# Side-chain preferences of a minibinder against a DUF6362 protein

The target was a DUF6362 domain-containing protein from Rhodobacterales.

Target sequence: MADNWTRAMVADRLDLAADVMRAMPPVRPQGYVSAWPEYLSTFADQVGQEPRMKKPLPSPRMITQADEAMLWLRWVDKDIGQILWARANRKPWKRITWHHGISRATANRRHDYGLAVIVWKLNGRTVPRKRSMAYVIGQTV

Starting minibinder sequence: MEIKLSEEEIREIIREFMANSKSLKMFDHRFKIFLVLGALYGNISDEQVEKIKKVYKELREEFEKELKKEEEEKKQ

This is the structural model for those sequences.
Amino acid sequence: MADNWTRAMVADRLDLAADVMRAMPPVRPQGYVSAWPEYLSTFADQVGQEPRMKKPLPSPRMITQADEAMLWLRWVDKDIGQILWARANRKPWKRITWHHGISRATANRRHDYGLAVIVWKLNGRTVPRKRSMAYVIGQTV
Amino acid sequence: MEIKLSEEEIREIIREFMANSKSLKMFDHRFKIFLVLGALYGNISDEQVEKIKKVYKELREEFEKELKKEEEEKKQ
């Protein structure tokens, strides 16, 4: 009722989360142990190369906002969440389409749908099960 | 493909976050990235997520006590 999140605001917060993750010290510990599962290797690759010039550490408020936005990714289907996170990390659409085996039009539609689902939930609405992606997107700004 | 982590494996991973974090805020951030990216890319079930959260809560309390103890020792 009081919340009026938009798809652009959600995208901006996911961009913030990706920036905060890159600005923080690496997630992989120095004394790596053999118990690290394979998916943590993929997670480390998600960080990518760090810039040559160091950025200031994020403020506690930025970290809190970033962590909250990360949790929103749990509200959407896994494949859609991967598309949202890839775009937040500025991956080119060509890499996303190749990874998911989908057209650019489909990838864009799923990305918009993922943002819309998060907007619905932040604005206190329930995403209808029997409505198209276009309907869900169209009911958001 | 589903990834199943034992409770001991989960504890080991989270203790590595403790060893590499200088504050509770940094520890919480590392945990949230691990949980979310694990669910997105690691094919971790909802049951696994709940197990991970439970272990995290226990170790977070331990870590908070350690940080307070270290702060008090520096003032002596």
């Amino acid at each position: 009722m009081a919340d009026n999140w938009t798809r652009a605001m959600v995208a901006d917060r996911l961009d913030l989360a990706a920036d905060v993750m890159r600005a923080m010290p690496p997630v992989r510990p120095q004394g790596y142990v053999s118990a690290w599962p394979e998916y943590l290797s993929t997670f480390a690759d998600q960080v990518g190369q760090e810039p040559r010039m160091k950025k200031p550490l994020p403020s506690p408020r930025m970290i809190t906002q970033a962590d909250e936005a990360m949790l929103w990714l749990r509200w959407v289907d896994k494949d859609i969440g991967q598309i949202l996170w890839a775009r937040a990390n500025r991956k080119p659409w060509k890499r996303i389409t190749w990874h998911h085996g989908i057209s650019r039009a489909t990838a864009n539609r799923r990305h918009d749908y993922g943002l819309a689902v998060i907007v619905w939930k932040l604005n206190g609405r329930t995403v209808p099960r029997k409505r198209s992606m276009a309907y869900v997107i169209g009911q958001t700004v | 493909m589903e990834i199943k982590l034992s409770e001991e494996e989960i504890r080991e991973i989270i203790r590595e976050f403790m060893a590499n974090s200088k504050s509770l805020k940094m520890f919480d951030h590392r945990f949230k990235i691990f949980l979310v990216l694990g669910a997105l890319y690691g094919n971790i079930s909802d049951e696994q997520v709940e197990k991970i959260k439970k272990v995290y809560k226990e170790l977070r309390e331990e870590f908070e006590k350690e940080l307070k103890k270290e702060e008090e020792e520096k003032k002596q």

All structures and outcomes described here were computed, and none was measured.

## The end of helix 2 and the adjoining loop

When L40G was introduced into the starting binder, predicted binding declined sharply. The binder's Leu40, on helix 2, had rested against the target's Leu73, Gly81 and Trp85, and without it the complex could not be modelled reliably. Glycine probably left this hydrophobic patch uncovered and may also have loosened the helix.

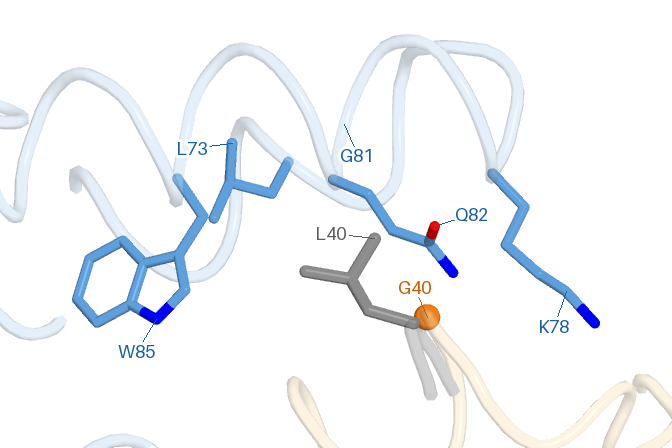
L40G, overlaid on the earlier pose, with the old side chain in gray, the new residue in orange and target Leu73, Gly81 and Trp85 in blue. Here and below, any dashes link polar atoms that lie close in one sampled model; a bond that most other predictions lack is treated as absent in the text.

The Y41N swap seemed to do nothing to predicted binding. The binder's Tyr41 had touched target Thr42 and Gln82, whereas asparagine met target Pro37 in a shifted pose. New contacts from helix 1 to target Tyr32 may have offset losses along helices 2 and 3.

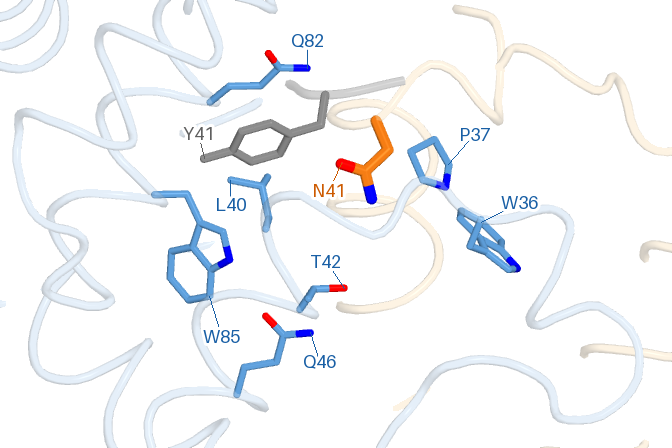
Y41N with target Pro37, Thr42 and Gln82.

Binding was computed for G42L, which neither helped nor hurt. The binder's loop glycine had only grazed target Tyr39, while leucine lay against both Tyr39 and Phe43, and the pose moved. The added contacts brought no evident benefit, and the starting sequence remained the working design.

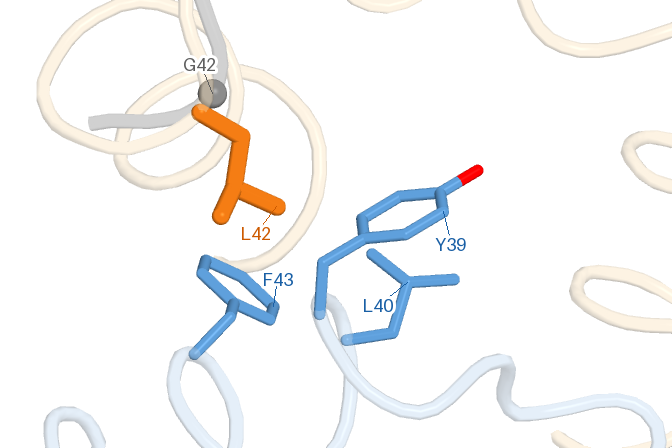
G42L with target Tyr39, Leu40 and Phe43.

## The first half of helix 2

In the R30K variant, the binder's predicted hold on the target was weaker. Its Arg30 had leaned on target Val27, but lysine only brushed target Tyr32, and binder Met26 lost contact with target Pro25. Because the charge was preserved, the difference more likely lay in how the side chain fitted this target loop.

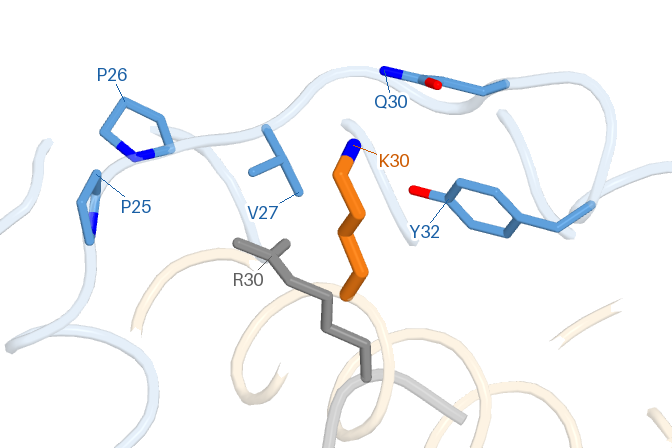
R30K with target Pro25, Val27 and Tyr32.

After R30Y, the predicted affinity was higher, and this variant became the working design. Tyrosine kept the contact with target Val27 and added a hydrogen bond to the backbone of target Pro25. The pose adjusted, bringing binder Phe17 and Asn20 onto Val27 and binder His29 onto target Asp67. A rigid ring tipped with a hydroxyl plausibly suited a loop offering both nonpolar surface and exposed backbone.

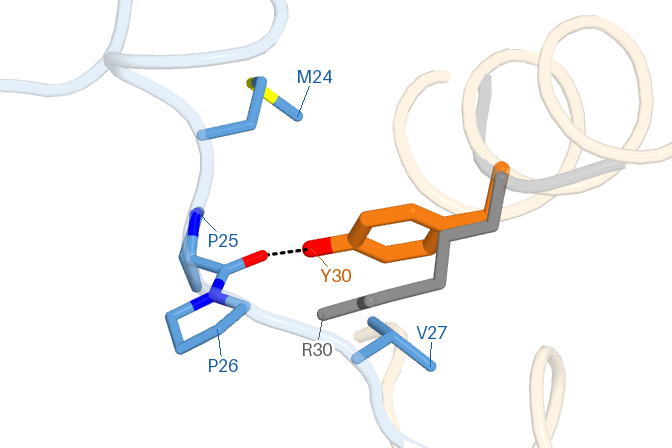
R30Y with target Met24, Pro25, Pro26 and Val27.

K32T was a predicted improvement on the working design and was carried forward. Threonine met the same target residues as lysine, Asp67 and Leu71, so the contacts did not explain the gain.

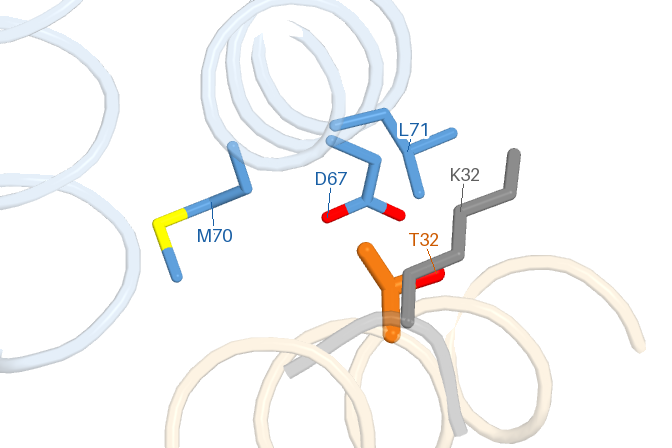
K32T with target Asp67, Met70 and Leu71.

When K25A was introduced, modelled binding held steady, and the swap was not kept. The binder's Lys25 had lain along target Pro60 and Ile63 and hydrogen-bonded to Thr64, while alanine reached only Pro60. The lysine's extra interactions therefore appeared dispensable.

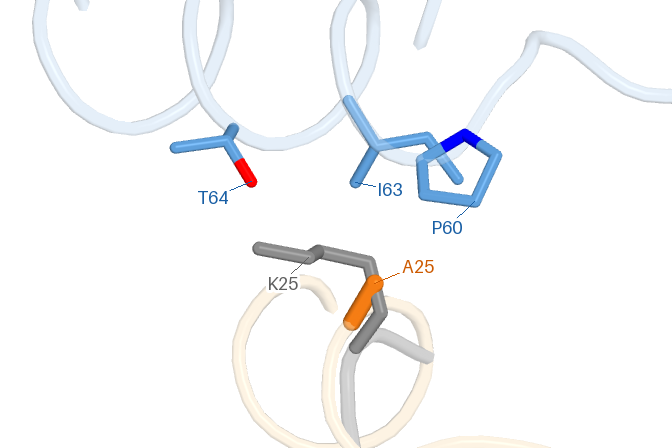
K25A with target Pro60, Ile63 and Thr64.

## The second half of helix 2 and the surrounding contacts

The combination of I3L, E12L and Y41W seemed to leave predicted binding as it was and was set aside. Binder position 3 moved from target Trp36 to Tyr39. Leu12 on helix 1 reached target Tyr32 and Val33, where glutamate had had no stable partner. Tryptophan at position 41 retained target Gln82 and Trp85 but lost Thr42. Taken together, the added hydrophobic surface offered no apparent advantage.

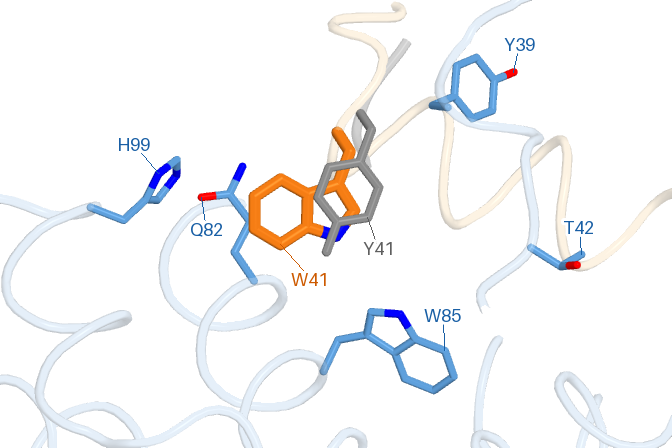
Y41W with target Thr42, Gln82 and Trp85.

Binding was modelled for A39V, which made no appreciable difference and was not retained. The binder's Ala39 had sat against target Arg74. Valine, although larger, only skimmed target Arg74 and Lys78, and binder Val49 lost its own contact with Arg74.

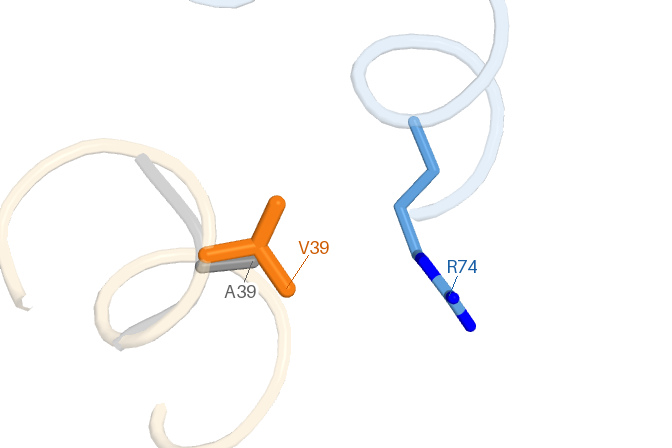
A39V with target Arg74.

In the variant combining I3L, V36I and N43Y, the binder's predicted hold was stronger, and all three swaps entered the working design. Binder Ile36 kept valine's contacts with target Met70, Leu71 and Leu73 and extended to Arg74. In the binder's loop, Tyr43 exchanged asparagine's hydrogen bond to target Lys78 for packing against target Tyr39. Position 3 moved from target Trp36 to Pro37, and binder Glu12 gained hydrogen bonds to target Ser34. Fuller nonpolar packing may have been responsible, but no single swap could be credited.

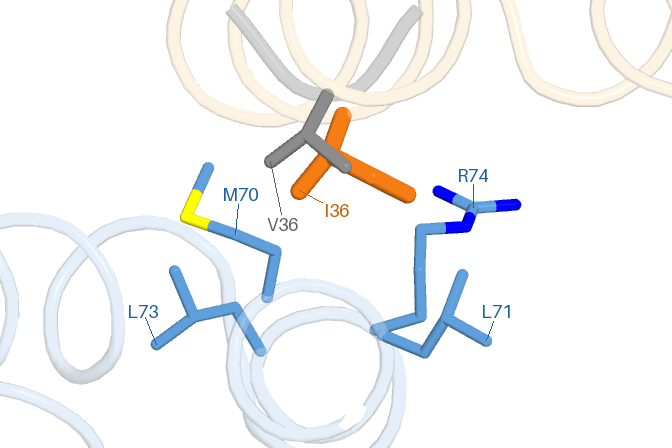
V36I with target Met70, Leu71, Leu73 and Arg74.

After E12Y, L37P and Y41M were made together, the expected affinity was far lower. The binder's Leu37 had nestled among target Tyr39, Phe43, Met70 and Trp85, and proline kept only Tyr39 and Met70. Binder Tyr12 lacked glutamate's hydrogen bonds to target Ser34, while binder Met41 lost target Trp85 and scarcely reached Gln82. Proline, which cannot donate a helical backbone hydrogen bond, was a likely cause, although it was not tested alone.

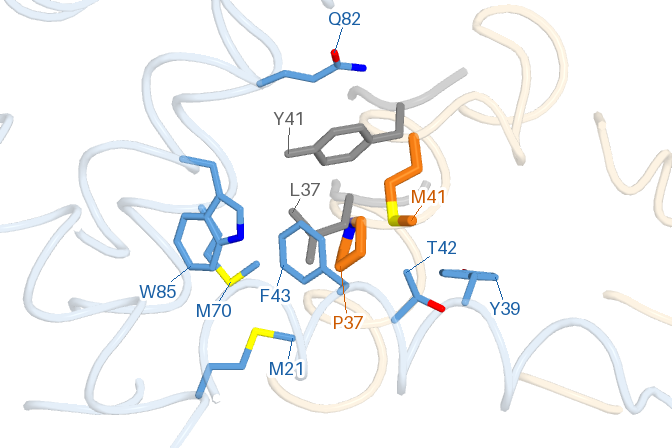
L37P and Y41M with target Tyr39, Phe43, Met70, Gln82 and Trp85.

The variant carrying E16S, T32I and E70K showed no predicted change from the working design and was not adopted. At binder position 16, serine kept glutamate's contacts with target Pro29, Trp36 and the Gln30 backbone, but not with Gly31 or Val33. Binder Ile32 added target Leu71 to threonine's partners at this stage, Asp67 and Met70. Position 70 on helix 3 had no lasting target contact with either side chain. Gains and losses may have cancelled.

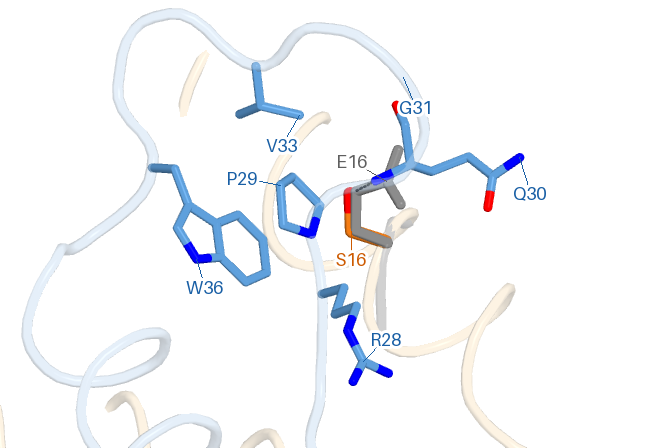
E16S with target Pro29, Gln30, Gly31, Val33 and Trp36.

When L40H was introduced, predicted binding fell steeply. In the working design, Leu40 lay against target Lys78, Gly81, Gln82 and Trp85. Histidine preserved the hydrogen bond from its backbone to Gln82 and touched target Leu73 and Gly81, but neither it nor binder Tyr41 packed against Trp85. Together with the glycine result, this suggested that the site needed aliphatic bulk, which a polar ring could not supply.

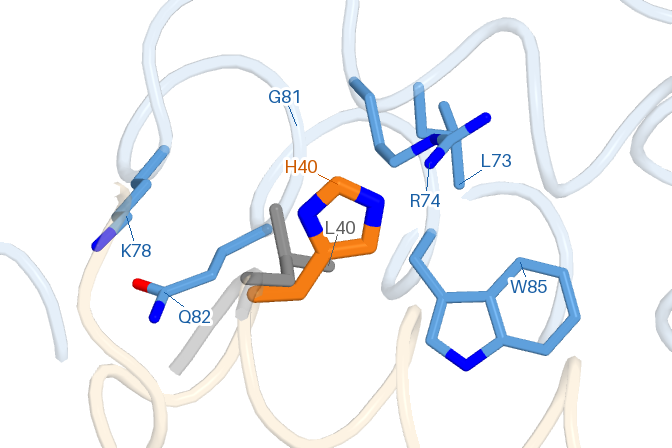
L40H with target Leu73, Lys78, Gly81, Gln82 and Trp85.

The Y41F swap seemed neutral for predicted binding and was left out. Phenylalanine met target Gln82 and Trp85 just as tyrosine had, implying that the hydroxyl contributed little.

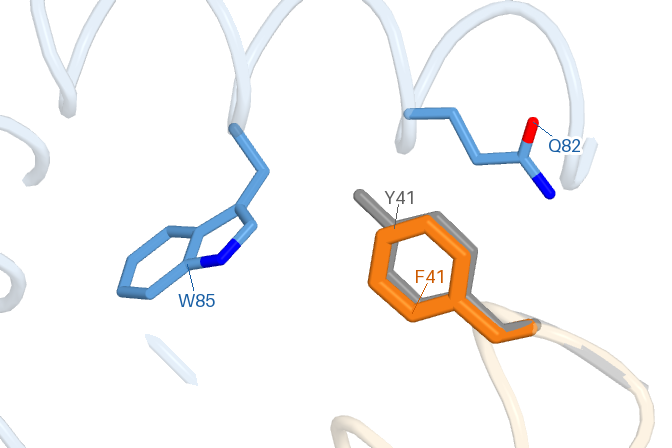
Y41F with target Gln82 and Trp85.

## The face along the target's long loop

Binding was predicted for E12Q, which brought neither gain nor loss, so glutamate stayed. The binder's Glu12 had hydrogen-bonded to the side chain and backbone of target Ser34, whereas glutamine only grazed target Val33. Those bonds were apparently worth little, perhaps because water competes well for such polar groups.

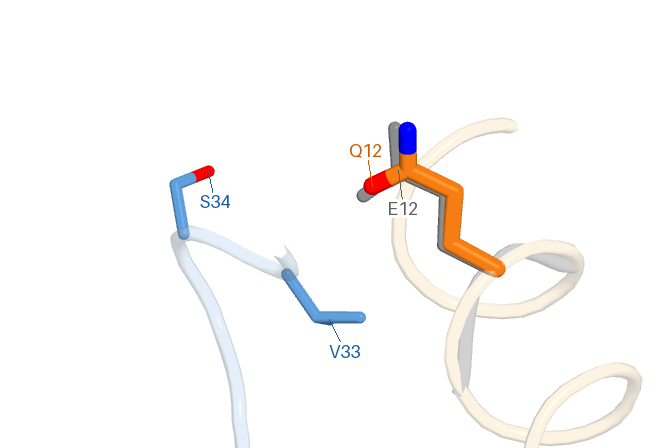
E12Q with target Val33 and Ser34.

In the variant with E12I, Y30Q and F34L, the binder's modelled hold was much weaker. Its Gln30 lost tyrosine's hydrogen bond to target Pro25 and made only glancing contact with the loop. Binder Phe34 had packed against target Pro37 and Leu40, with a hydrogen bond from its backbone to target Tyr39, but leucine met target Val27 instead. Binder Ile12 found no stable partner, and other helix 1 contacts fell away. Since losing the Ser34 bonds had been tolerated in E12Q, removal of the aromatic rings was the likelier cause, though the swaps were not separated.

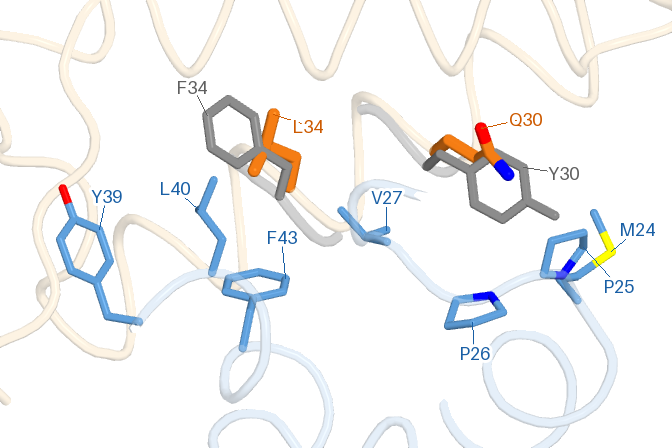
F34L and Y30Q with target Pro25, Val27, Tyr39 and Leu40.

After N20P, the predicted affinity was about the same, and the working design stood. The binder's Asn20 had touched target Val27 and hydrogen-bonded to the backbone of target Arg28, while proline merely brushed Val27. Its place late in helix 1 may have limited any disruption.

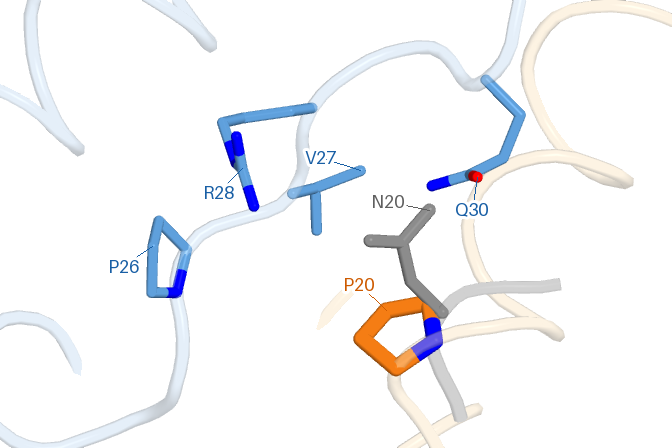
N20P with target Val27 and Arg28.

## The interface as a whole

The best design carried I3L, R30Y, K32T, V36I and N43Y. It was predicted to bind far better than the starting binder, and its interface was modelled with confidence.

Final sequence: MELKLSEEEIREIIREFMANSKSLKMFDHYFTIFLILGALYGYISDEQVEKIKKVYKELREEFEKELKKEEEEKKQ

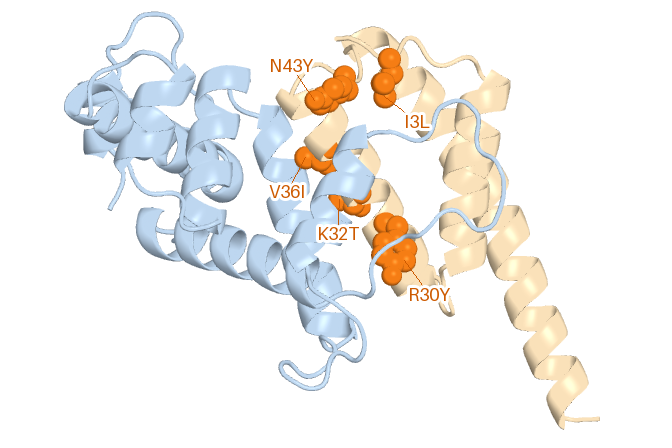
The final complex, with the target in pale blue, the binder in pale orange and the side chains that differ from the start as orange spheres.

The predictions favored a binder whose helix 2 presented aliphatic side chains to the target's helices and aromatic ones to its long loop. The clearest preference was for leucine at binder position 40, against target Gly81 and Trp85. At position 30 they favored tyrosine, which combined packing on target Val27 with a hydrogen bond to the Pro25 backbone, and at position 32 they preferred threonine to lysine. Support for the binder's Leu3, Phe34, Ile36, Leu37 and Tyr43 came only from combined swaps and was less certain.

Binder positions 12, 20, 25, 39, 41 and 42 tolerated the single swaps tried, so a contact gained or lost there was a poor guide to predicted binding. The predictions argued against glycine or histidine at position 40 and lysine at position 30 and, more tentatively, against proline within helix 2 or removing the aromatic rings at positions 30 and 34.